Client: What is the starting design, and how does it sit?

Consultant: It is a nanobody against an IS200/IS605 family transposase from the FCB group of bacteria. All structures and outcomes here are computer predictions, not laboratory measurements.

Client: The target sequence is MANTYTQLYIHIIFATKTRMGVISPQWQEDLYKYISGIIKNRKQKLYIINGMTDHIHILVSMSPDLSVSDLVRDVKAVSSKYINENKLVAGRFEWQRGFGAFSVSPSKLESVIDYIKDQEEHHRIKSFREEYEWLLKAHAVDYDPRYIIDSEE

The nanobody starts as QVQLQESGGGVVGPGGSLRLACAFSGRIDSIFKLAWFRQTPGEERDFVAAINWLYGFTSYGDFVEGRFTITRDNAKNTVNLQMNFLKPEDTADYYCAARLLGSERGTYDYWGQGTQVTVSS

The predicted pose of the binder on its target:
């Protein structure tokens, strides 16, 4: 892109539809490799992907001509198809509707990478909902606690 | 090159309160996480509480049961541990520790000298 210079680092987070963790350690890394391919095919630069059994974090550098919503939609659609066609869960796998996305300054990039790497230690004590609410507050995002994550029975 | 110094330890009766402080200096912008651990003689260190430096997100060991609160004071370069409803089982040496950016997960790079907390029965 001639005469266009951008540095758009986005920290993306979203969760599975069910409250029970369904992303098994046995296939979790294969899922991350698959999602990495989706992001690369869209020509975006992935920095790190990590998560737990019920959610994932993605740190990506985005070009100015692709919306975050379009990237997330692709990742969700294609990865859920992959999970279901390979029967990786009992029943039907779905991602929760919605996602969080937060800009990251260059000076905070290493800190966010290490935060994402630290997910197992982080969630030994805290739930995904607690983490997500905290991220929303830390990034000064106004939100309604009743609608932060669709509750499923 | 982070220096850590604990203070605020002492003797208190059951149900009492103490406030520990950890003063830190040096390469403050390299800190990823600060934590408190405790140790009784002959035992391994137990995780007490931690605060993530980027987001201020806190975590606590199971035995804390809501009795302790970790906070930071950026103006004083300190991390504090407010300990309420103390029990004899909380008697230990309390250590402040720092994990730097880029360090191996689950490790702490710098440790203070410790401060003794004694809860008399």
């Amino acid at each position: 892109m001639a005469n266009t210079y951008t540095q758009l680092y986005i920290h993306i987070i979203f969760a599975t539809k069910t409250r029970m963790g369904v992303i098994s350690p046995q296939w979790q890394e294969d899922l991350y490799k698959y999602i990495s391919g989706i992001i690369k095919n869209r020509k975006q630069k992935l920095y790190i992907i990590n998560g737990m059994t019920d959610h994932i974090h993605i740190l990506v550098s985005m070009s100015p001509d692709l919306s975050v919503s379009d990237l997330v939609r692709d990742v969700k659609a294609v990865s859920s198809k992959y999970i279901n066609e390979n029967k990786l869960v009992a029943g039907r796998f779905e991602w929760q509707r919605g996602f969080g996305a937060f800009s990251v300054s260059p000076s905070k990039l290493e800190s966010v990478i290490d935060y994402i790497k630290d997910q197992e230690e982080h969630h030994r004590i805290k739930s995904f909902r607690e983490e997500y609410e905290w991220l929303l507050k830390a990034h000064a995002v106004d939100y309604d606690p009743r609608y932060i994550i669709d509750s499923e029975e | 090159q982070v220096q850590l110094q604990e203070s605020g330890g002492g003797v208190v009766g059951p149900g009492g309160s103490l406030r520990l402080a950890c003063a830190f200096s040096g390469r403050i912008d390299s800190i990823f996480k600060l934590a408190w651990f405790r140790q009784t003689p002959g035992e391994e260190r137990d995780f007490v509480a931690a605060i993530n430096w980027l987001y201020g997100f806190t975590s606590y060991g199971d035995f804390v049961e809501g009795r302790f609160t970790i906070t930071r004071d950026n103006a004083k370069n300190t991390v504090n541990l407010q300990m309420n409803f103390l029990k004899p089982e909380d008697t230990a040496d309390y250590y402040c520790a720092a994990r730097l950016l880029g360090s191996e997960r689950g490790t702490y790079d710098y440790w203070g000298q410790g401060t003794q907390v004694t809860v008399s029965s």

Consultant: Numbering is sequential along each chain, with no antibody scheme, and the contacts named from 108 upward are the target's. The site is mostly helical. In CDR1, Phe32 rests on Asp114, Tyr115 and Asp118. In CDR2, Leu54, Tyr55 and Phe57 cover a stretch including Val112, Tyr115, Trp134 and Leu135. Lys33 and CDR3's Arg99 form salt bridges with Asp118.

Client: What does the first trial, L54N, do?

Consultant: Leu54 lies against the target's Lys108, Ser111 and Val112. The mutation comes out behind in the prediction, with no reliable pose. A polar amide probably suits the surface around Val112 less well than leucine.

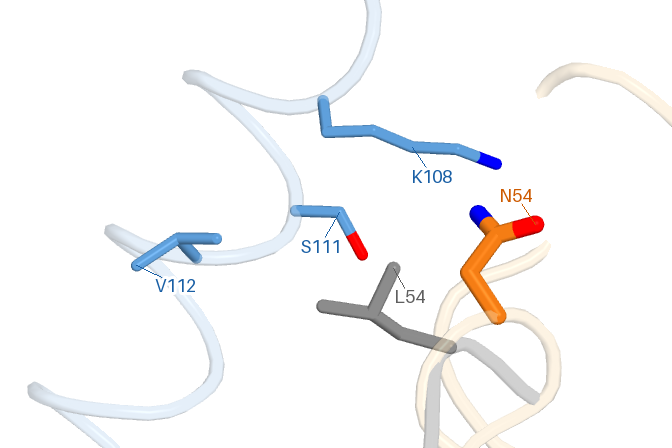
L54N beside Lys108, Ser111 and Val112, with the old side chain gray, the new one orange and target residues blue. These views use one predicted model apiece and draw its polar contacts as dashes; the description keeps to bonds found in a majority of the models.

Client: And G56S with G102S?

Consultant: Gly56 grazes the target's Trp134, while Gly102 in CDR3 hydrogen-bonds through its backbone to Asp114. The pair falls behind, and its placement is uncertain. Either glycine might be needed for a tight fit or a loop turn.

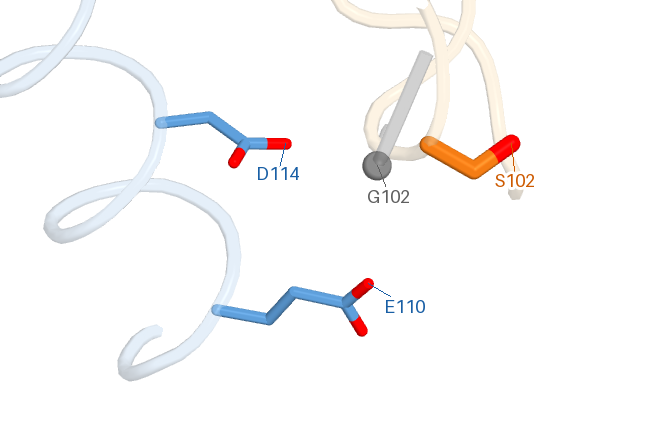
G102S, laid onto the earlier design's pose, near target Glu110 and Asp114.

Client: What about T58P?

Consultant: Thr58, in CDR2, only brushes the target's Lys126. Proline comes out ahead in the prediction and joins the baseline. It packs against Trp134, and the backbone of binder Tyr55 gains a hydrogen bond to that tryptophan. The rigid ring may hold the loop in a favorable shape.

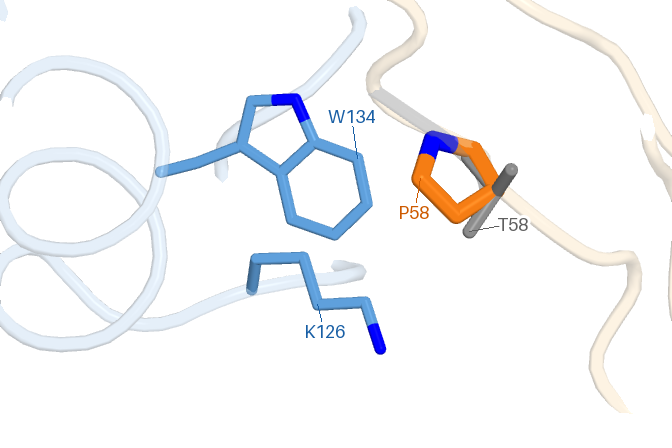
T58P with target Lys126 and Trp134.

Client: How do F57W and L101S fare together?

Consultant: Phe57 contacts the target's Lys126, Glu131 and Trp134, and Leu101 in CDR3 covers Glu110 and Ser111. This variant lands far behind, without a dependable pose. Tryptophan may be too bulky, serine may give up useful packing, or both.

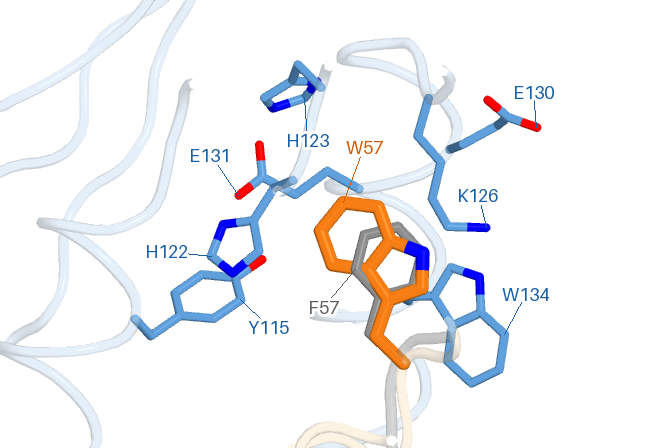
F57W among target residues including Lys126, Glu131 and Trp134.

Client: What happens with L54I?

Consultant: Leu54 touches the target's Lys108, Ser111 and Val112. The prediction comes out about level, so leucine stays. Isoleucine keeps Lys108 and Ser111 but loses Val112, and its similar hydrophobic bulk apparently serves as well.

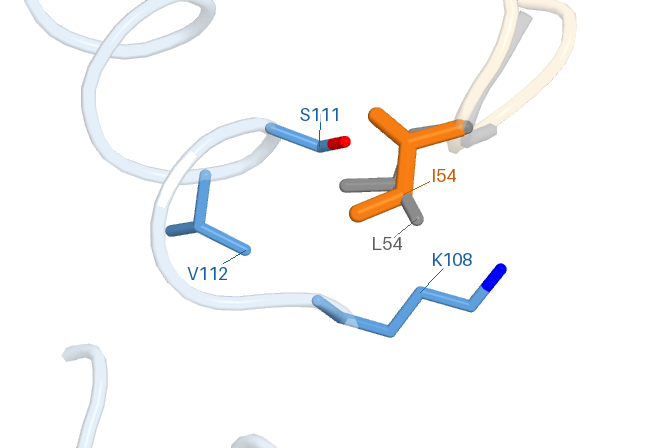
L54I next to target Lys108, Ser111 and Val112.

Client: And F32W plus P58A?

Consultant: Phe32 sits on the target's Asp114, Tyr115 and Asp118, and Pro58 on Trp134. Together the mutations come out far behind, with no convincing placement. A larger ring could crowd the helix and alanine could loosen CDR2, but their effects cannot be separated.

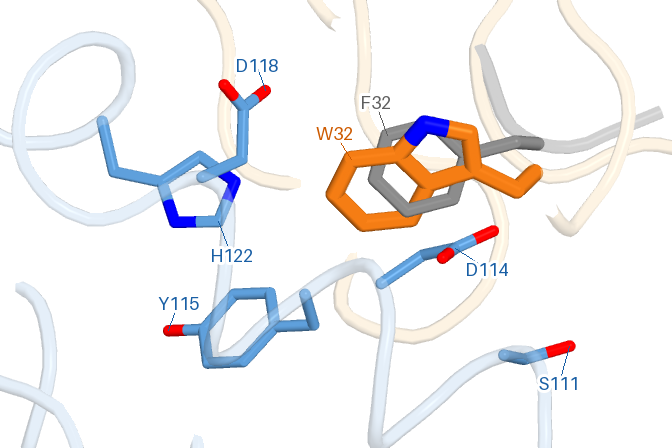
F32W near target Asp114, Tyr115 and Asp118.

Client: What does P58Y do?

Consultant: It replaces the proline resting on the target's Trp134. The prediction puts it far behind and settles on no pose. The position seems to favor proline's compact, constrained shape over a large aromatic ring.

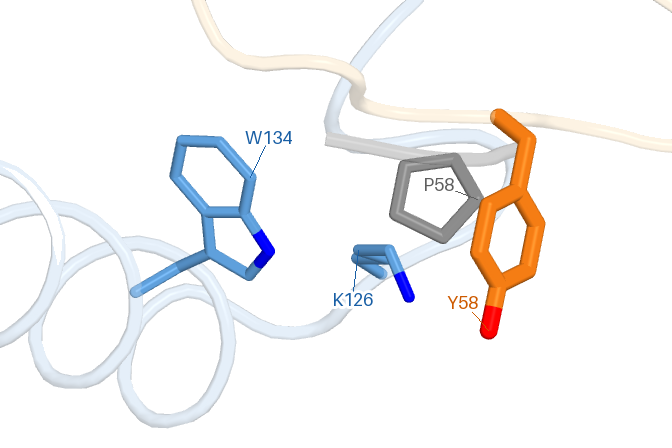
P58Y with target Lys126 and Trp134.

Client: How about Y55F?

Consultant: Tyr55 packs against the target's Tyr115, Leu135 and His139, with its backbone bonded to Trp134. Phenylalanine comes out behind. It keeps that packing and adds Ala138, but the hydrogen bond disappears. Elsewhere, binder Phe57 gains Glu130 and Leu101 loses Glu110. Since the lost bond involved the backbone, removing the hydroxyl may act indirectly, by shifting how the loop sits.

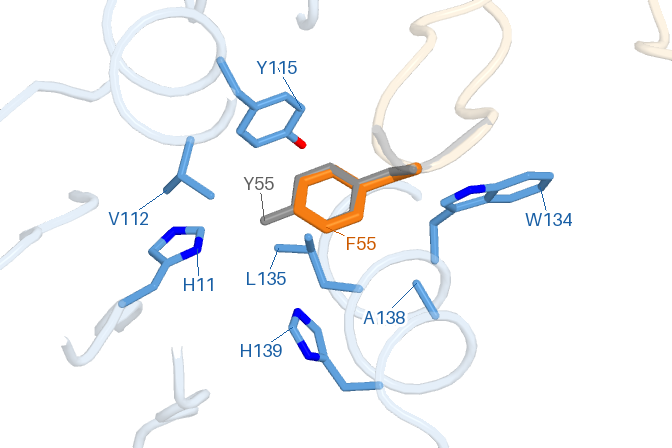
Y55F among target residues including Tyr115, Trp134, Leu135, Ala138 and His139.

Client: And G102Y?

Consultant: Gly102 makes the backbone hydrogen bond to the target's Asp114. Tyrosine leaves the design far behind, with no trustworthy pose. So close to the helix, there is probably little room for a side chain.

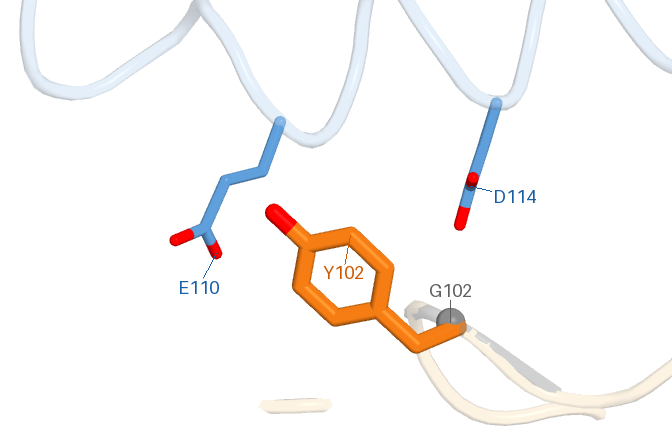
G102Y near target Glu110 and Asp114.

Client: What comes of L54Y?

Consultant: Leu54 meets the target's Lys108, Ser111 and Val112. Tyrosine comes out roughly even and is not kept. It touches the same residues, suggesting that this spot accepts varied shapes with enough nonpolar surface, which asparagine lacks.

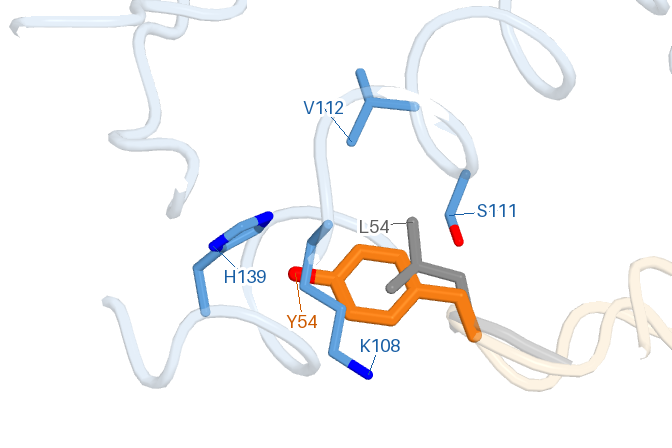
L54Y with target Lys108, Ser111, Val112 and His139.

Client: And Y55D?

Consultant: Tyr55 lies against the target's Tyr115, Leu135 and His139 and bonds to Trp134. Aspartate trails far behind in the prediction, its pose unresolved. It likely sacrifices the ring's packing while putting a charge into a largely nonpolar patch.

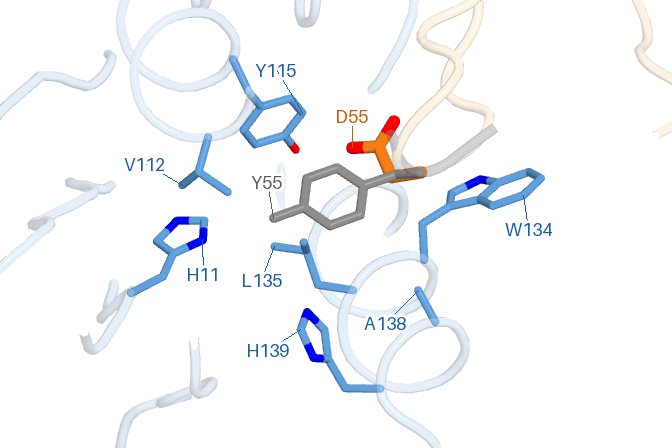
Y55D among target residues including Tyr115, Trp134, Leu135 and His139.

Client: What about R105V?

Consultant: In the baseline, Arg105 of CDR3 forms a salt bridge with the target's Glu120. Valine comes out ahead and is carried forward. It gives up the bridge and packs on Lys117, presumably along the lysine's hydrocarbon stem. Exposed salt bridges often contribute little, and valine avoids placing a positive charge near that lysine.

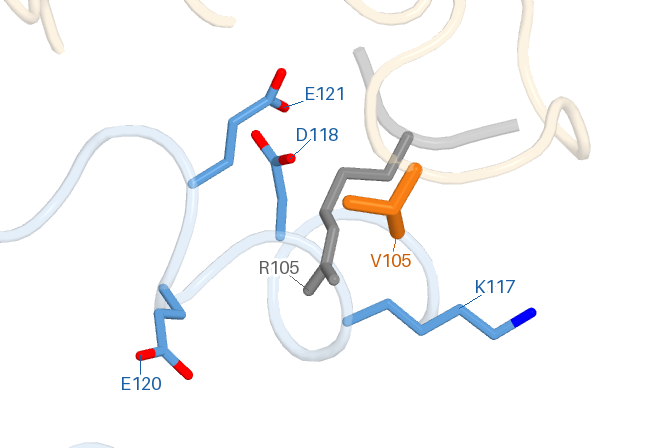
R105V near target Lys117, Asp118, Glu120 and Glu121.

Client: How does G102T with V105A turn out?

Consultant: Gly102 bonds to the target's Asp114, and Val105 leans on Lys117. The combination finishes far behind, with no clear pose. Crowding at 102 would fit the other substitutions there, though alanine may also lose packing.

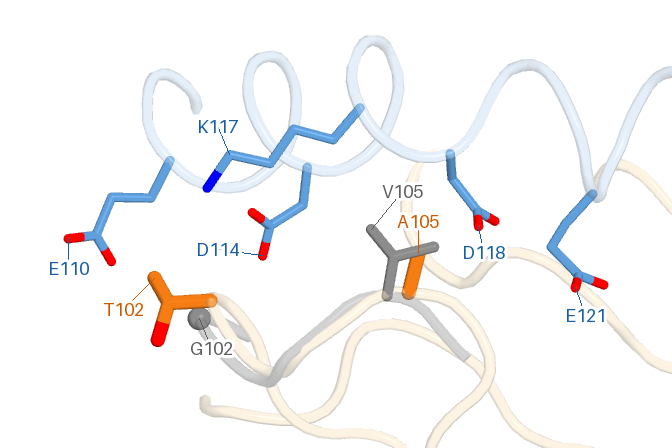
G102T and V105A near target residues including Asp114 and Lys117.

Client: And L54I with F57M?

Consultant: Leu54 contacts the target's Lys108, Ser111 and Val112, while Phe57 now touches Tyr115, Lys126, Glu131 and Trp134. The pair comes out far ahead in the prediction, and both enter the baseline. Met57 keeps the phenylalanine's contacts and adds His122 and Leu135. Ile54 retains Ser111 and Val112, and binder Asn52 stops packing on Tyr115. Since L54I alone made little difference, methionine is the likelier cause, its flexible chain perhaps fitting where a flat ring cannot. It is not tested alone, however.

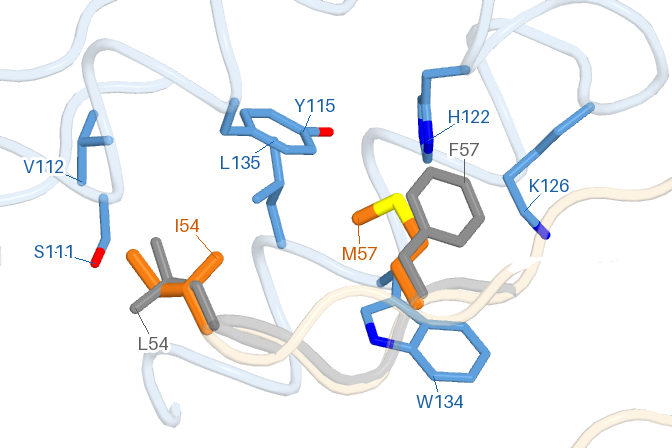
F57M and L54I with target residues including Val112, Tyr115, His122, Trp134 and Leu135.

Client: What do Y55F and M57Y do?

Consultant: Tyr55 touches the target's Tyr115, Leu135 and His139 and bonds to Trp134. Met57 fits among Tyr115, His122, Lys126, Glu131, Trp134 and Leu135. The prediction places this variant far behind and finds no firm pose. Y55F was already unfavorable alone, and a rigid ring at 57 may add to the cost.

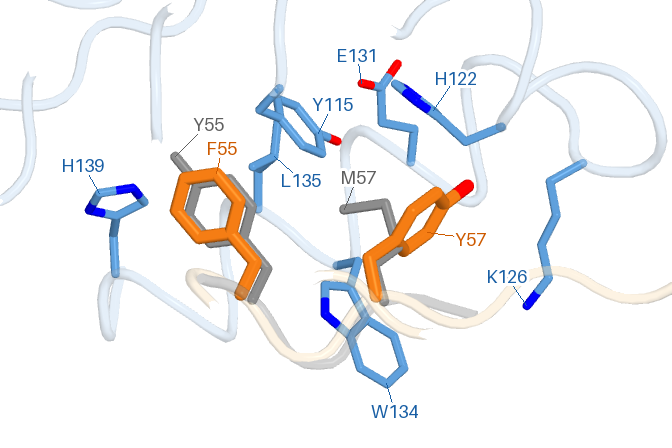
M57Y and Y55F with target residues including Tyr115, His122, Trp134, Leu135 and His139.

Client: And N52S?

Consultant: Asn52, in CDR2, now just skims the target's Tyr115. Serine comes out behind, so asparagine stays. Ser52 makes no consistent target contact, but so faint a loss hardly explains the result. Asparagine may help support the loop.

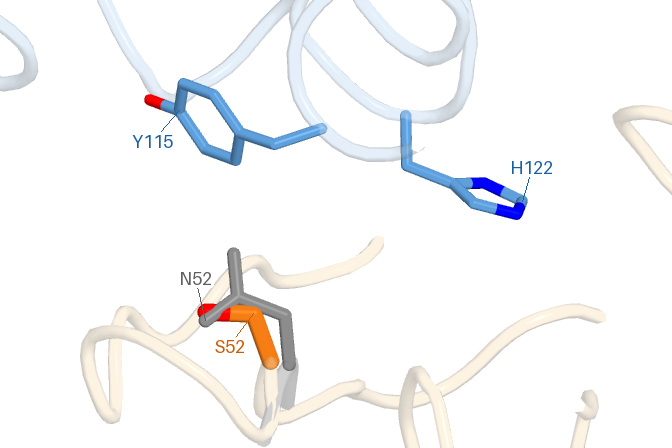
N52S near target Tyr115 and His122.

Client: Which design is best overall?

Consultant: The one carrying L54I, F57M, T58P and R105V. It comes out far ahead of the start, with a confidently predicted interface. Its sequence is QVQLQESGGGVVGPGGSLRLACAFSGRIDSIFKLAWFRQTPGEERDFVAAINWIYGMPSYGDFVEGRFTITRDNAKNTVNLQMNFLKPEDTADYYCAARLLGSEVGTYDYWGQGTQVTVSS

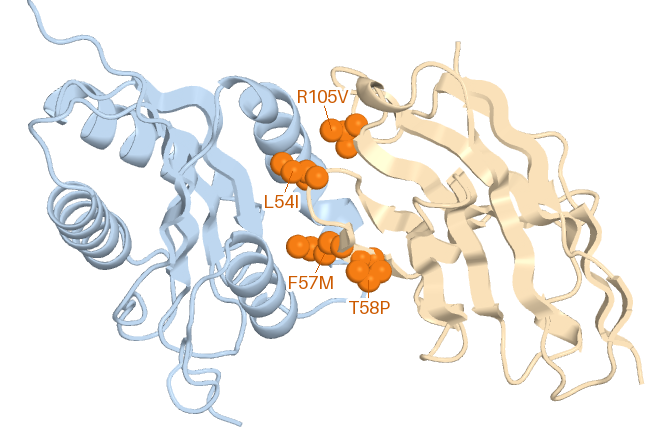
The final complex, with the target pale blue, the binder pale orange and side chains that differ from the start as orange spheres.

Client: So what does this target want from a binder?

Consultant: The predictions favor close, mostly nonpolar packing by CDR2 around the target's Tyr115, Trp134 and Leu135, with tyrosine at binder position 55, flexible methionine at 57 and proline at 58, supported by asparagine at 52. Position 54 accepts leucine, isoleucine or tyrosine. Along the helix, they favor glycine at 102 against Asp114 and valine at 105 against Lys117.

The modelled interface also uses Phe32, Leu101 and framework Tyr60, which touches the target's Ile125. Binder Lys33 and Arg99 pair with Asp118, and Lys33 also reaches Glu121. None of these binder residues is varied alone, so their requirements are less certain.

The predictions argue against asparagine at 54, aspartate or even phenylalanine at 55, and tyrosine at 58 or 102. Smaller side chains at 102 and larger rings at 32 or 57 also look unfavorable, though that evidence comes only from paired mutations.